Interviewer: The target is proteasome subunit beta type-3 from Picea mariana: MSIFEYNGSALVAMVGKNCFAIASDRRLGVQLQTIATDFQRIFKIHDKLYVGLSGLATDVQTLYQRFAFRHKLYQLREERNMRPETFASLVSALLYEKRFGPYFCQPVIAGLGEDDKPFICTMDSIGAKELAKDFVVAGTAAESLYGACESMYKPDMEPEELFETISQALLSSIDRDCLSGWGGHVYVVSPNQVIERTLKGRMD

The starting nanobody, numbered sequentially like the target, is: EVKLVESGGGLVQPGGSLRLSCAASGSDFSSLLMGWYRQTPGKQRDLVADIYSGFIPSYGDSVKGRFTISRDNTKNTVYLQMNSLKPEDTAVYYCYGFNDDLTEYWGQGTQVTVSS

Predicted structure:
Amino acid sequence: MSIFEYNGSALVAMVGKNCFAIASDRRLGVQLQTIATDFQRIFKIHDKLYVGLSGLATDVQTLYQRFAFRHKLYQLREERNMRPETFASLVSALLYEKRFGPYFCQPVIAGLGEDDKPFICTMDSIGAKELAKDFVVAGTAAESLYGACESMYKPDMEPEELFETISQALLSSIDRDCLSGWGGHVYVVSPNQVIERTLKGRMD
Amino acid sequence: EVKLVESGGGLVQPGGSLRLSCAASGSDFSSLLMGWYRQTPGKQRDLVADIYSGFIPSYGDSVKGRFTISRDNTKNTVYLQMNSLKPEDTAVYYCYGFNDDLTEYWGQGTQVTVSS
Repeated sequence: MSIFEYNGSALVAMVGKNCFAIASDRRLGVQLQTIATDFQRIFKIHDKLYVGLSGLATDVQTLYQRFAFRHKLYQLREERNMRPETFASLVSALLYEKRFGPYFCQPVIAGLGEDDKPFICTMDSIGAKELAKDFVVAGTAAESLYGACESMYKPDMEPEELFETISQALLSSIDRDCLSGWGGHVYVVSPNQVIERTLKGRMD
Repeated sequence: EVKLVESGGGLVQPGGSLRLSCAASGSDFSSLLMGWYRQTPGKQRDLVADIYSGFIPSYGDSVKGRFTISRDNTKNTVYLQMNSLKPEDTAVYYCYGFNDDLTEYWGQGTQVTVSS
């Protein structure tokens, strides 16, 4: 079992019409043993920018703090929030800085950019970016998530439909992954509202 | 835990100068983002200046060229040198610290009054 599978995770982001969604499971595990069922993998950087962090749970908190600190410095000096593209470049650079002793973490970035245009991106553990127009996945459930997203995704979903779609993709995928689960946490973000929901899933 | 204590406020005539000091105790001072905010009654706190290791200090537009932030890591102290003071600089000045674990620290504030 690789270090990326030690804790297990499911993480997905999707693009909708002038909105995005990002969702994760809630399991913290040690291999096959579940330790907690309310573990946070999705963090708000600012009102229109979220980051999800898959992989080794101890690196999740460290990286979140590092990213959020650098965003705070930018806010103070530029007197504005980072656009998602700028944030993705920062994250990529910070991960690459440690390429010879990397964090065991794969981020997913989701946000609204200029003119509230949705943006999603994922990366490997050393910062190689993968951009997508529709969805990105990460974690031990990534193959199941990708299949569910391919089957369910439609372009230009409104926030309510996007919520239902990402929720179904997440829940169906964690049912097939013994290293993730215990429901999920979902954010759907549009220019004027945020939908935040805790999803109930199977407890076995 | 970091504690911040400001000093050096007071009454000064327009065109005058003051130097504020902020003594920090506790954690590793050199790793903190340090700064000064100011607040007038009924308004939100405005950033005056900030200083962080490895970056050039930054200033709010209304104080550029008149105020200088500096730090002395051996004394765990941040300074704000305020020159060419104007009545609009009248405010309570707060020392601010921000740790890489995202904890914010605030001083109790020191009053600066610029009037003839």

Designer: All the structures and outcomes here are computed predictions, and none has been tested experimentally.

Interviewer: The first trial is Y52G, in the binder's CDR2. What happens?

Designer: Predicted affinity falls sharply. The tyrosine rests against target F69 and L73, and with glycine the complex can't be placed reliably. Removing the ring probably leaves that hydrophobic surface uncovered, and glycine may also loosen the loop.

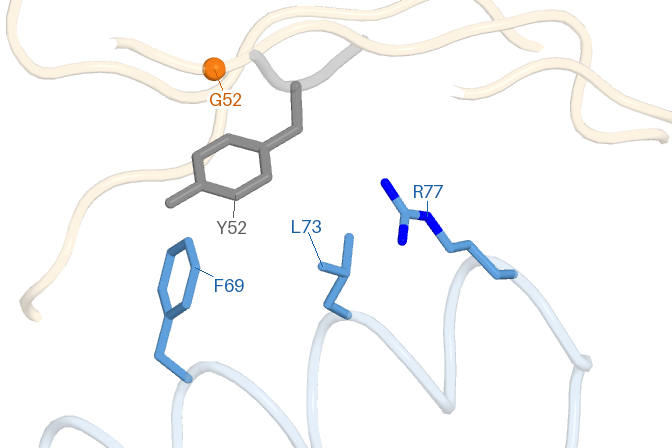
Y52G is shown near target F69, L73 and R77, with the old side chain in gray, the new in orange and target residues in blue. These views use one predicted model apiece and draw its polar contacts as dashes; some don't hold up in repeat predictions, and the text doesn't count them.

Interviewer: What about L102N, in CDR3?

Designer: It is a much poorer predicted binder. The leucine lies against target Y64, Q65, A68 and F69, a largely nonpolar patch, while the variant has no dependable binding mode. Asparagine is similar in size, but its amide needs hydrogen-bond partners that this patch may not supply.

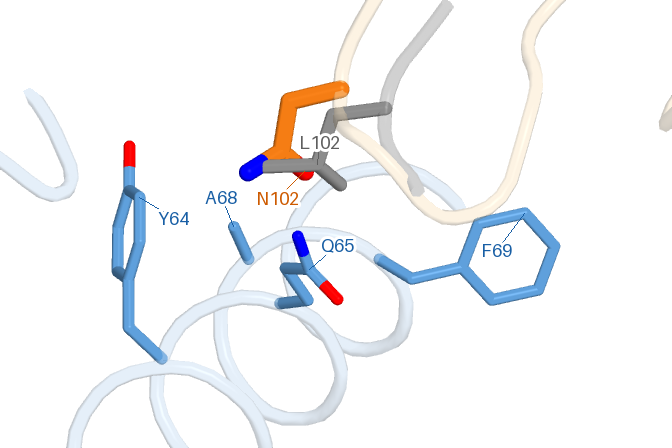
L102N is shown with target Y64, Q65, A68 and F69.

Interviewer: How does P57L fare, back in CDR2?

Designer: It is expected to reduce affinity greatly. The proline only grazes target R77, and the variant's placement is uncertain, so contacts explain little. Proline restricts the backbone, and it may hold its neighbors in position.

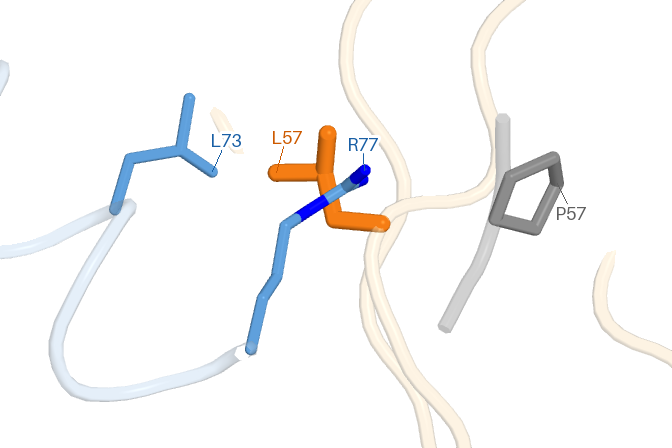
P57L is laid onto the baseline's pose near target L73 and R77.

Interviewer: And S53G/F98L/D100S, which spans CDR2 and CDR3?

Designer: Predicted affinity rises substantially, and this becomes the baseline. Binder position 53 makes no steady contact either way. L98 touches target F69 and K72, as the phenylalanine did, while S100 only brushes Q65 and F69, where the aspartate leaned on F69.

Elsewhere, binder D50 settles against target R77, Y96 reaches L76, and F55 trades L73 for R70. Binder L33 loses F69, and L102 loses Y64. Smaller side chains may let the surfaces fit together differently, but no single mutation can take the credit.

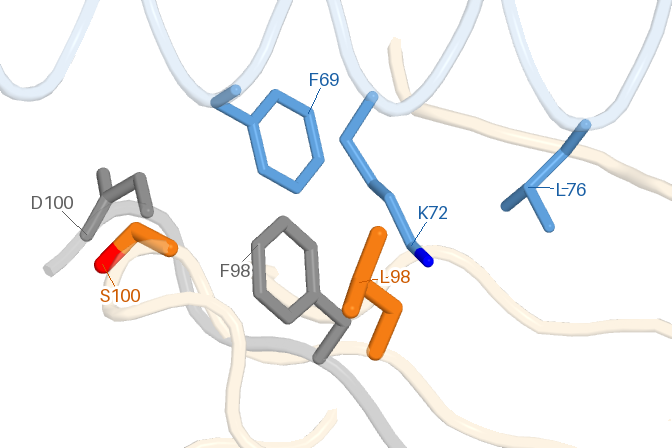
F98L and D100S are shown with target F69, K72 and L76.

Interviewer: From there, what does P57V/S58R/L98A/S100D do?

Designer: It is predicted to be strongly deleterious, and no reliable complex emerges. Alanine offers less surface than binder L98 to target F69 and K72, and arginine at 58 could repel target R77. The variant also loses the proline and restores the aspartate near Q65 and F69, so the cause can't be singled out.

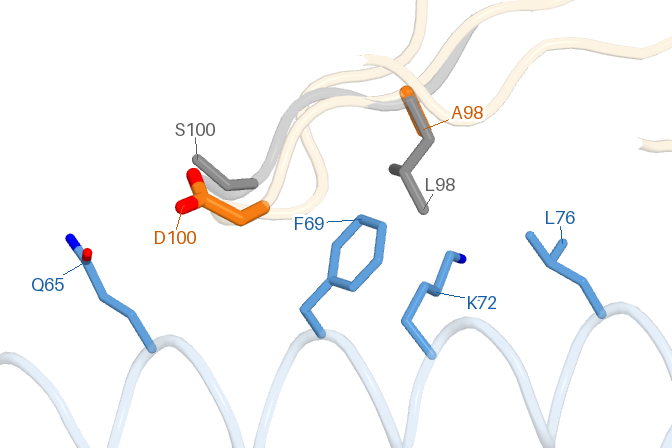
L98A and S100D are laid onto the baseline's pose near target Q65, F69, K72 and L76.

Interviewer: What about S58F alone, in CDR2?

Designer: Predicted affinity increases, so F58 is carried forward. Both serine and phenylalanine touch target R77, but a ring offers a broad face to arginine's carbon chain and flat, charged tip, which plausibly explains the gain. The binder's framework L47 now meets R77 too.

There are losses as well. Binder I56 gives up its backbone hydrogen bond to R77, D50 keeps its salt bridge to R77 but is less snug against it, and F55 leaves target R70.

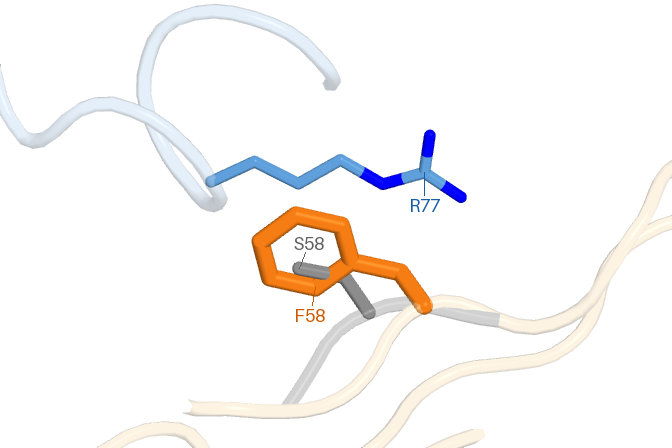
S58F is shown with target R77.

Interviewer: How does the nearby I56S compare with that baseline?

Designer: Predicted affinity is essentially unchanged, and the baseline stays. Neither isoleucine nor serine has a steady contact with the target here, which fits a position that tolerates a smaller, polar side chain.

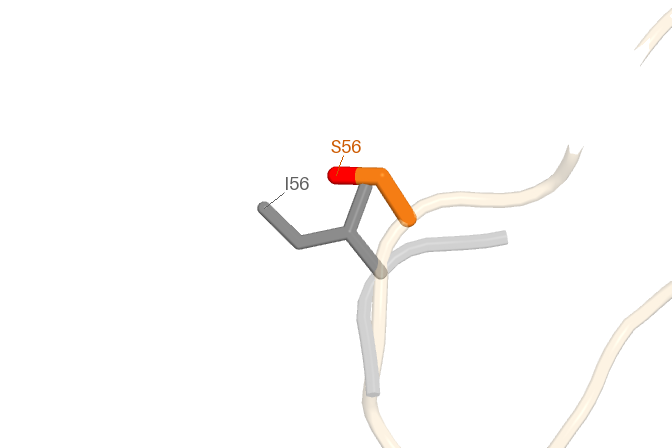
I56S is shown with no target residue close enough to draw.

Interviewer: And L102Q, in CDR3?

Designer: Predicted affinity decreases. In this baseline the leucine touches target A68, F69 and K72, and glutamine keeps A68 and K72 but loses F69. Together with the asparagine result, that suggests this position needs a nonpolar side chain against the target's phenylalanine.

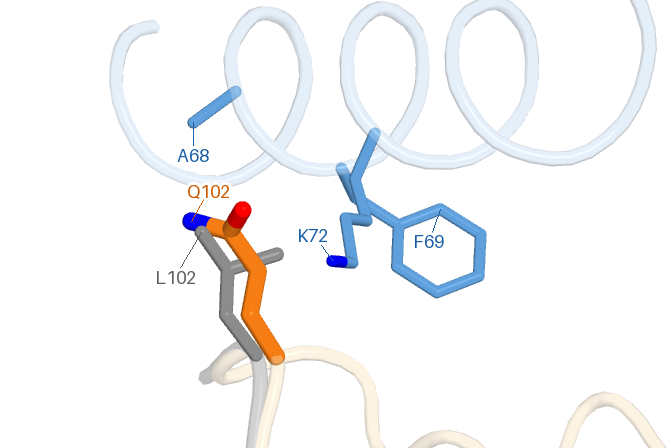
L102Q is shown with target A68, F69 and K72.

Interviewer: What comes of Y52D/L98Y/L102M/E104I?

Designer: That combination is a far poorer predicted binder, despite several new contacts. Binder Y98 hydrogen-bonds to the backbone of target F69 and extends its reach to L73 and L76. M102 keeps the leucine's contacts and adds a backbone hydrogen bond to K72, and binder Y37 bonds to the backbone of L76.

However, D52 loses the tyrosine's hold on F69, and binder Y96 leaves L76. In CDR3, I104 touches K72 and L76 but can't form the glutamate's salt bridge with K72. The lost ring and charge pair may outweigh the additions, though their effects aren't separated.

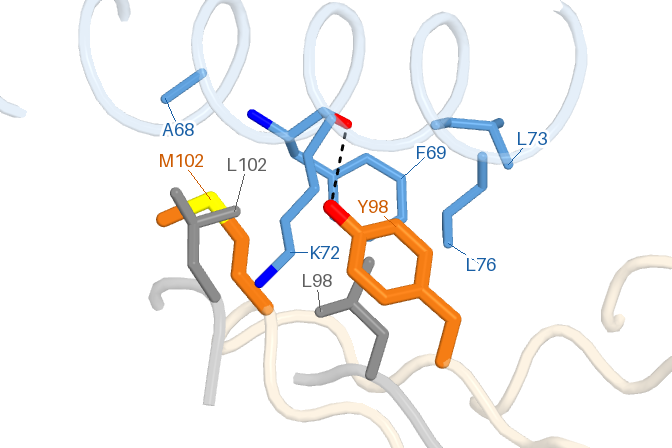
L98Y and L102M are shown with target A68, F69, K72, L73 and L76.

Interviewer: What about N99W/S100V/L102T, all within CDR3?

Designer: It is expected to reduce affinity. Tryptophan at 99 only skims target F69, just as asparagine did. Binder V100 sits more firmly against Q65, and E104 draws closer to K72, but T102 keeps only A68 and K72. Losing F69 there echoes the glutamine variant and is a plausible cause, although it isn't isolated.

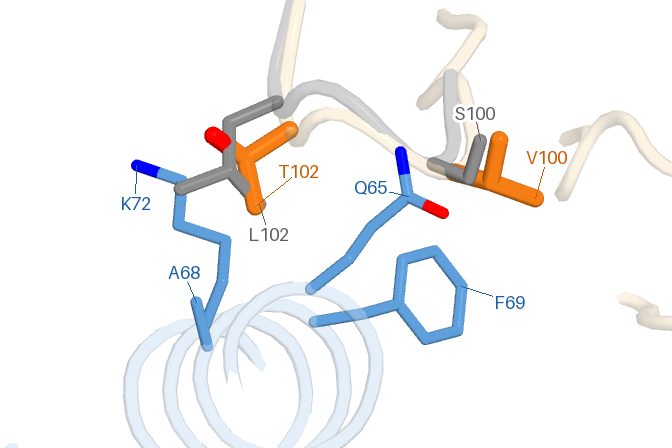
L102T and S100V are shown with target Q65, A68, F69 and K72.

Interviewer: How does D50N/Y52K/F58V/S100T turn out?

Designer: Predicted affinity falls a long way, and the binder has no trustworthy placement. In CDR2, asparagine removes the charge that pairs with target R77, valine removes the ring beside it, and lysine replaces the ring against F69. Any of these could matter. The threonine looks milder, since binder S100 hardly meets the target.

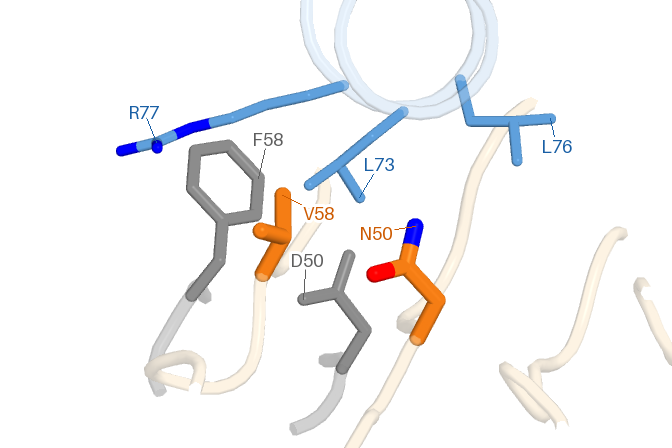
D50N and F58V are shown with target L73, L76 and R77.

Interviewer: And S100E by itself?

Designer: It is predicted to be neutral, so the serine stays. Glutamate, like serine, makes only glancing contact with target Q65 and F69. Negative charge seems tolerable here, which cautions against attributing the earlier S53G/F98L/D100S gain simply to removing a charge.

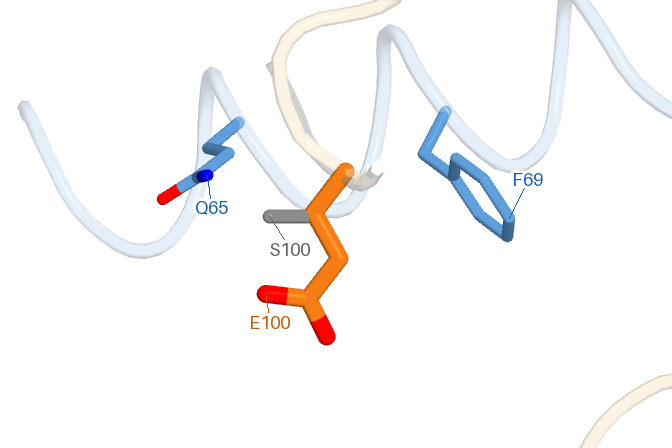
S100E is shown with target Q65 and F69.

Interviewer: What does F58D/N99D/S100L give?

Designer: A large decrease in predicted affinity. Binder D58 still touches target R77 but makes no salt bridge with it, and L47 loses R77. The contacts seen with serine at 58 return: D50 against R77, F55 against R70 and the I56 backbone bond to R77.

Binder D99 remains marginal at F69, while L100 gains firmer contact with Q65 and F69. Losing the ring is a reasonable suspect, though the other mutations may contribute.

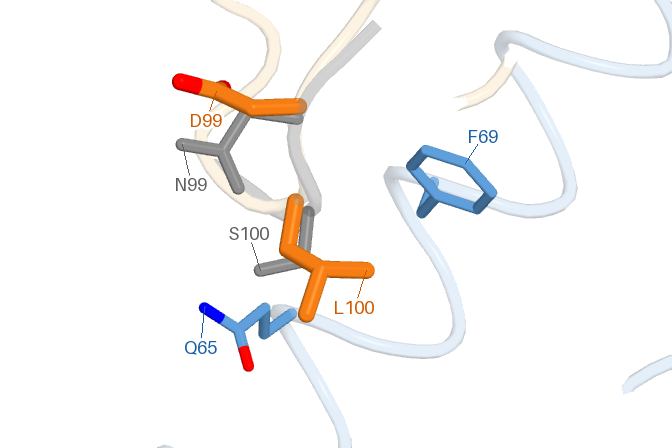
S100L and N99D are shown with target Q65 and F69.

Interviewer: What about D28N/F55E/I56S/S100N?

Designer: This is a better predicted binder, and it becomes the baseline. Binder F55 had no steady contact, whereas E55 forms a salt bridge with target R70, and N100 rests against Q65, which serine only grazed. Position 28, in CDR1, and position 56 stay clear of the target. The new charge pair is an appealing explanation, but only I56S has been tried alone, with no clear effect.

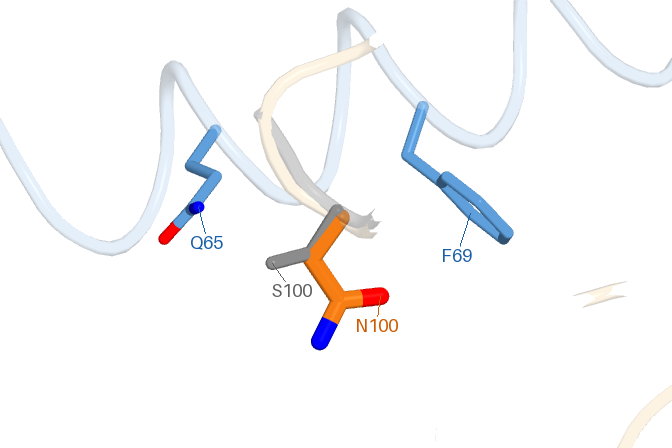
S100N is shown with target Q65 and F69.

Interviewer: How does Y52E/F58E/L98R compare with it?

Designer: Predicted affinity drops steeply, leaving no credible arrangement of the complex. Charged groups replace binder Y52 against target F69, F58 against R77, and L98 against F69 and K72. Burying charges costs them their contact with water, and arginine may also repel K72, so several causes are possible.

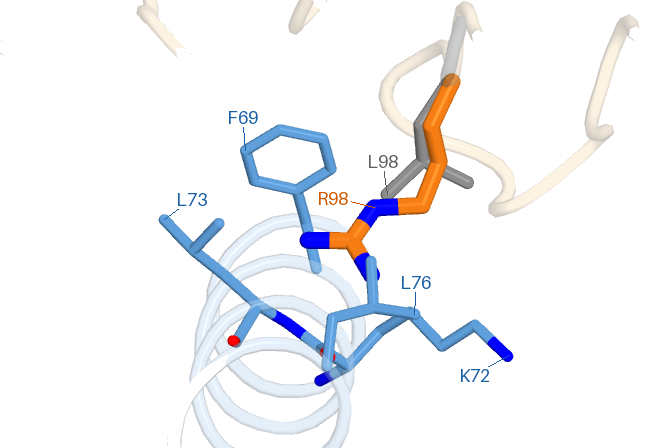
L98R is laid onto the baseline's pose near target F69, K72, L73 and L76.

Interviewer: And L33Q/E55Y/N100S/E104W?

Designer: It is expected to reduce affinity severely, and the binding mode is unresolved. The mutations remove the salt bridges from binder E55 to target R70 and from E104 to K72. They also put a polar group where CDR1's L33 meets L73 and shorten the side chain against Q65. The lost charge pairs may matter, but the blame can't be divided.

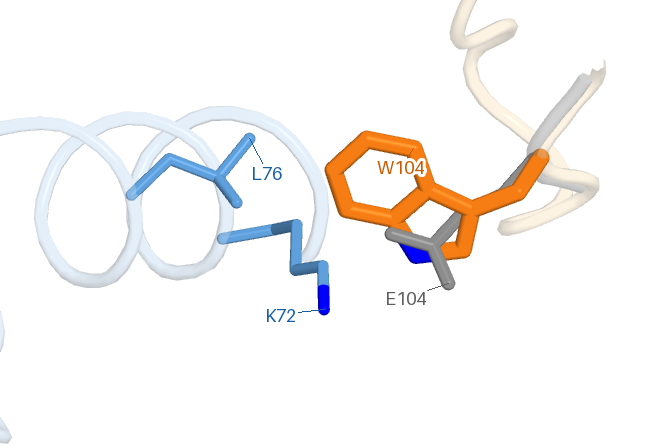
E104W is laid onto the baseline's pose near target K72 and L76.

Interviewer: Which design comes out best overall?

Designer: The one that accumulates S53G/F98L/D100S, then S58F, then D28N/F55E/I56S/S100N. It is a far better predicted binder than the start, and its interface is modelled with confidence. Its sequence is: EVKLVESGGGLVQPGGSLRLSCAASGSNFSSLLMGWYRQTPGKQRDLVADIYGGESPFYGDSVKGRFTISRDNTKNTVYLQMNSLKPEDTAVYYCYGLNNDLTEYWGQGTQVTVSS

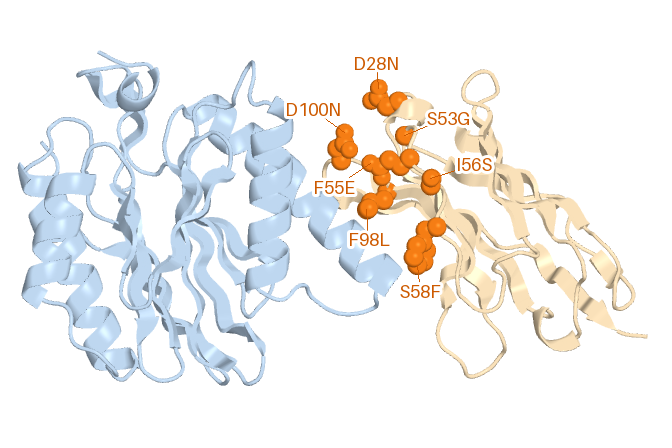
The whole final complex is shown with the target in pale blue, the binder in pale orange and side chains that differ from the start as orange spheres.

Interviewer: So what does this target want from a binder?

Designer: The predictions favor nonpolar cover for its helical surface around F69, with acidic partners for the basic residues nearby. Binder Y52, L98 and L102 surround F69, while L33 meets L73 and Y96 meets L76. Single mutations support keeping the ring at 52, the leucine at 102 and the proline at 57, and placing a ring at 58, which joins L47 against target R77.

The favored design pairs binder D50 with target R77, E55 with R70 and E104 with K72, although none of these salt bridges is tested alone. Binder positions 56 and 100 have some latitude, with asparagine at 100 reaching target Q65.

The predictions argue against glycine at 52, leucine at 57 and polar side chains at 102. Less directly, they discourage charges at 52, 58 and 98, and giving up salt bridges for bulk. Extra contacts alone don't ensure higher predicted affinity when the rings and charge pairs are lost along the way.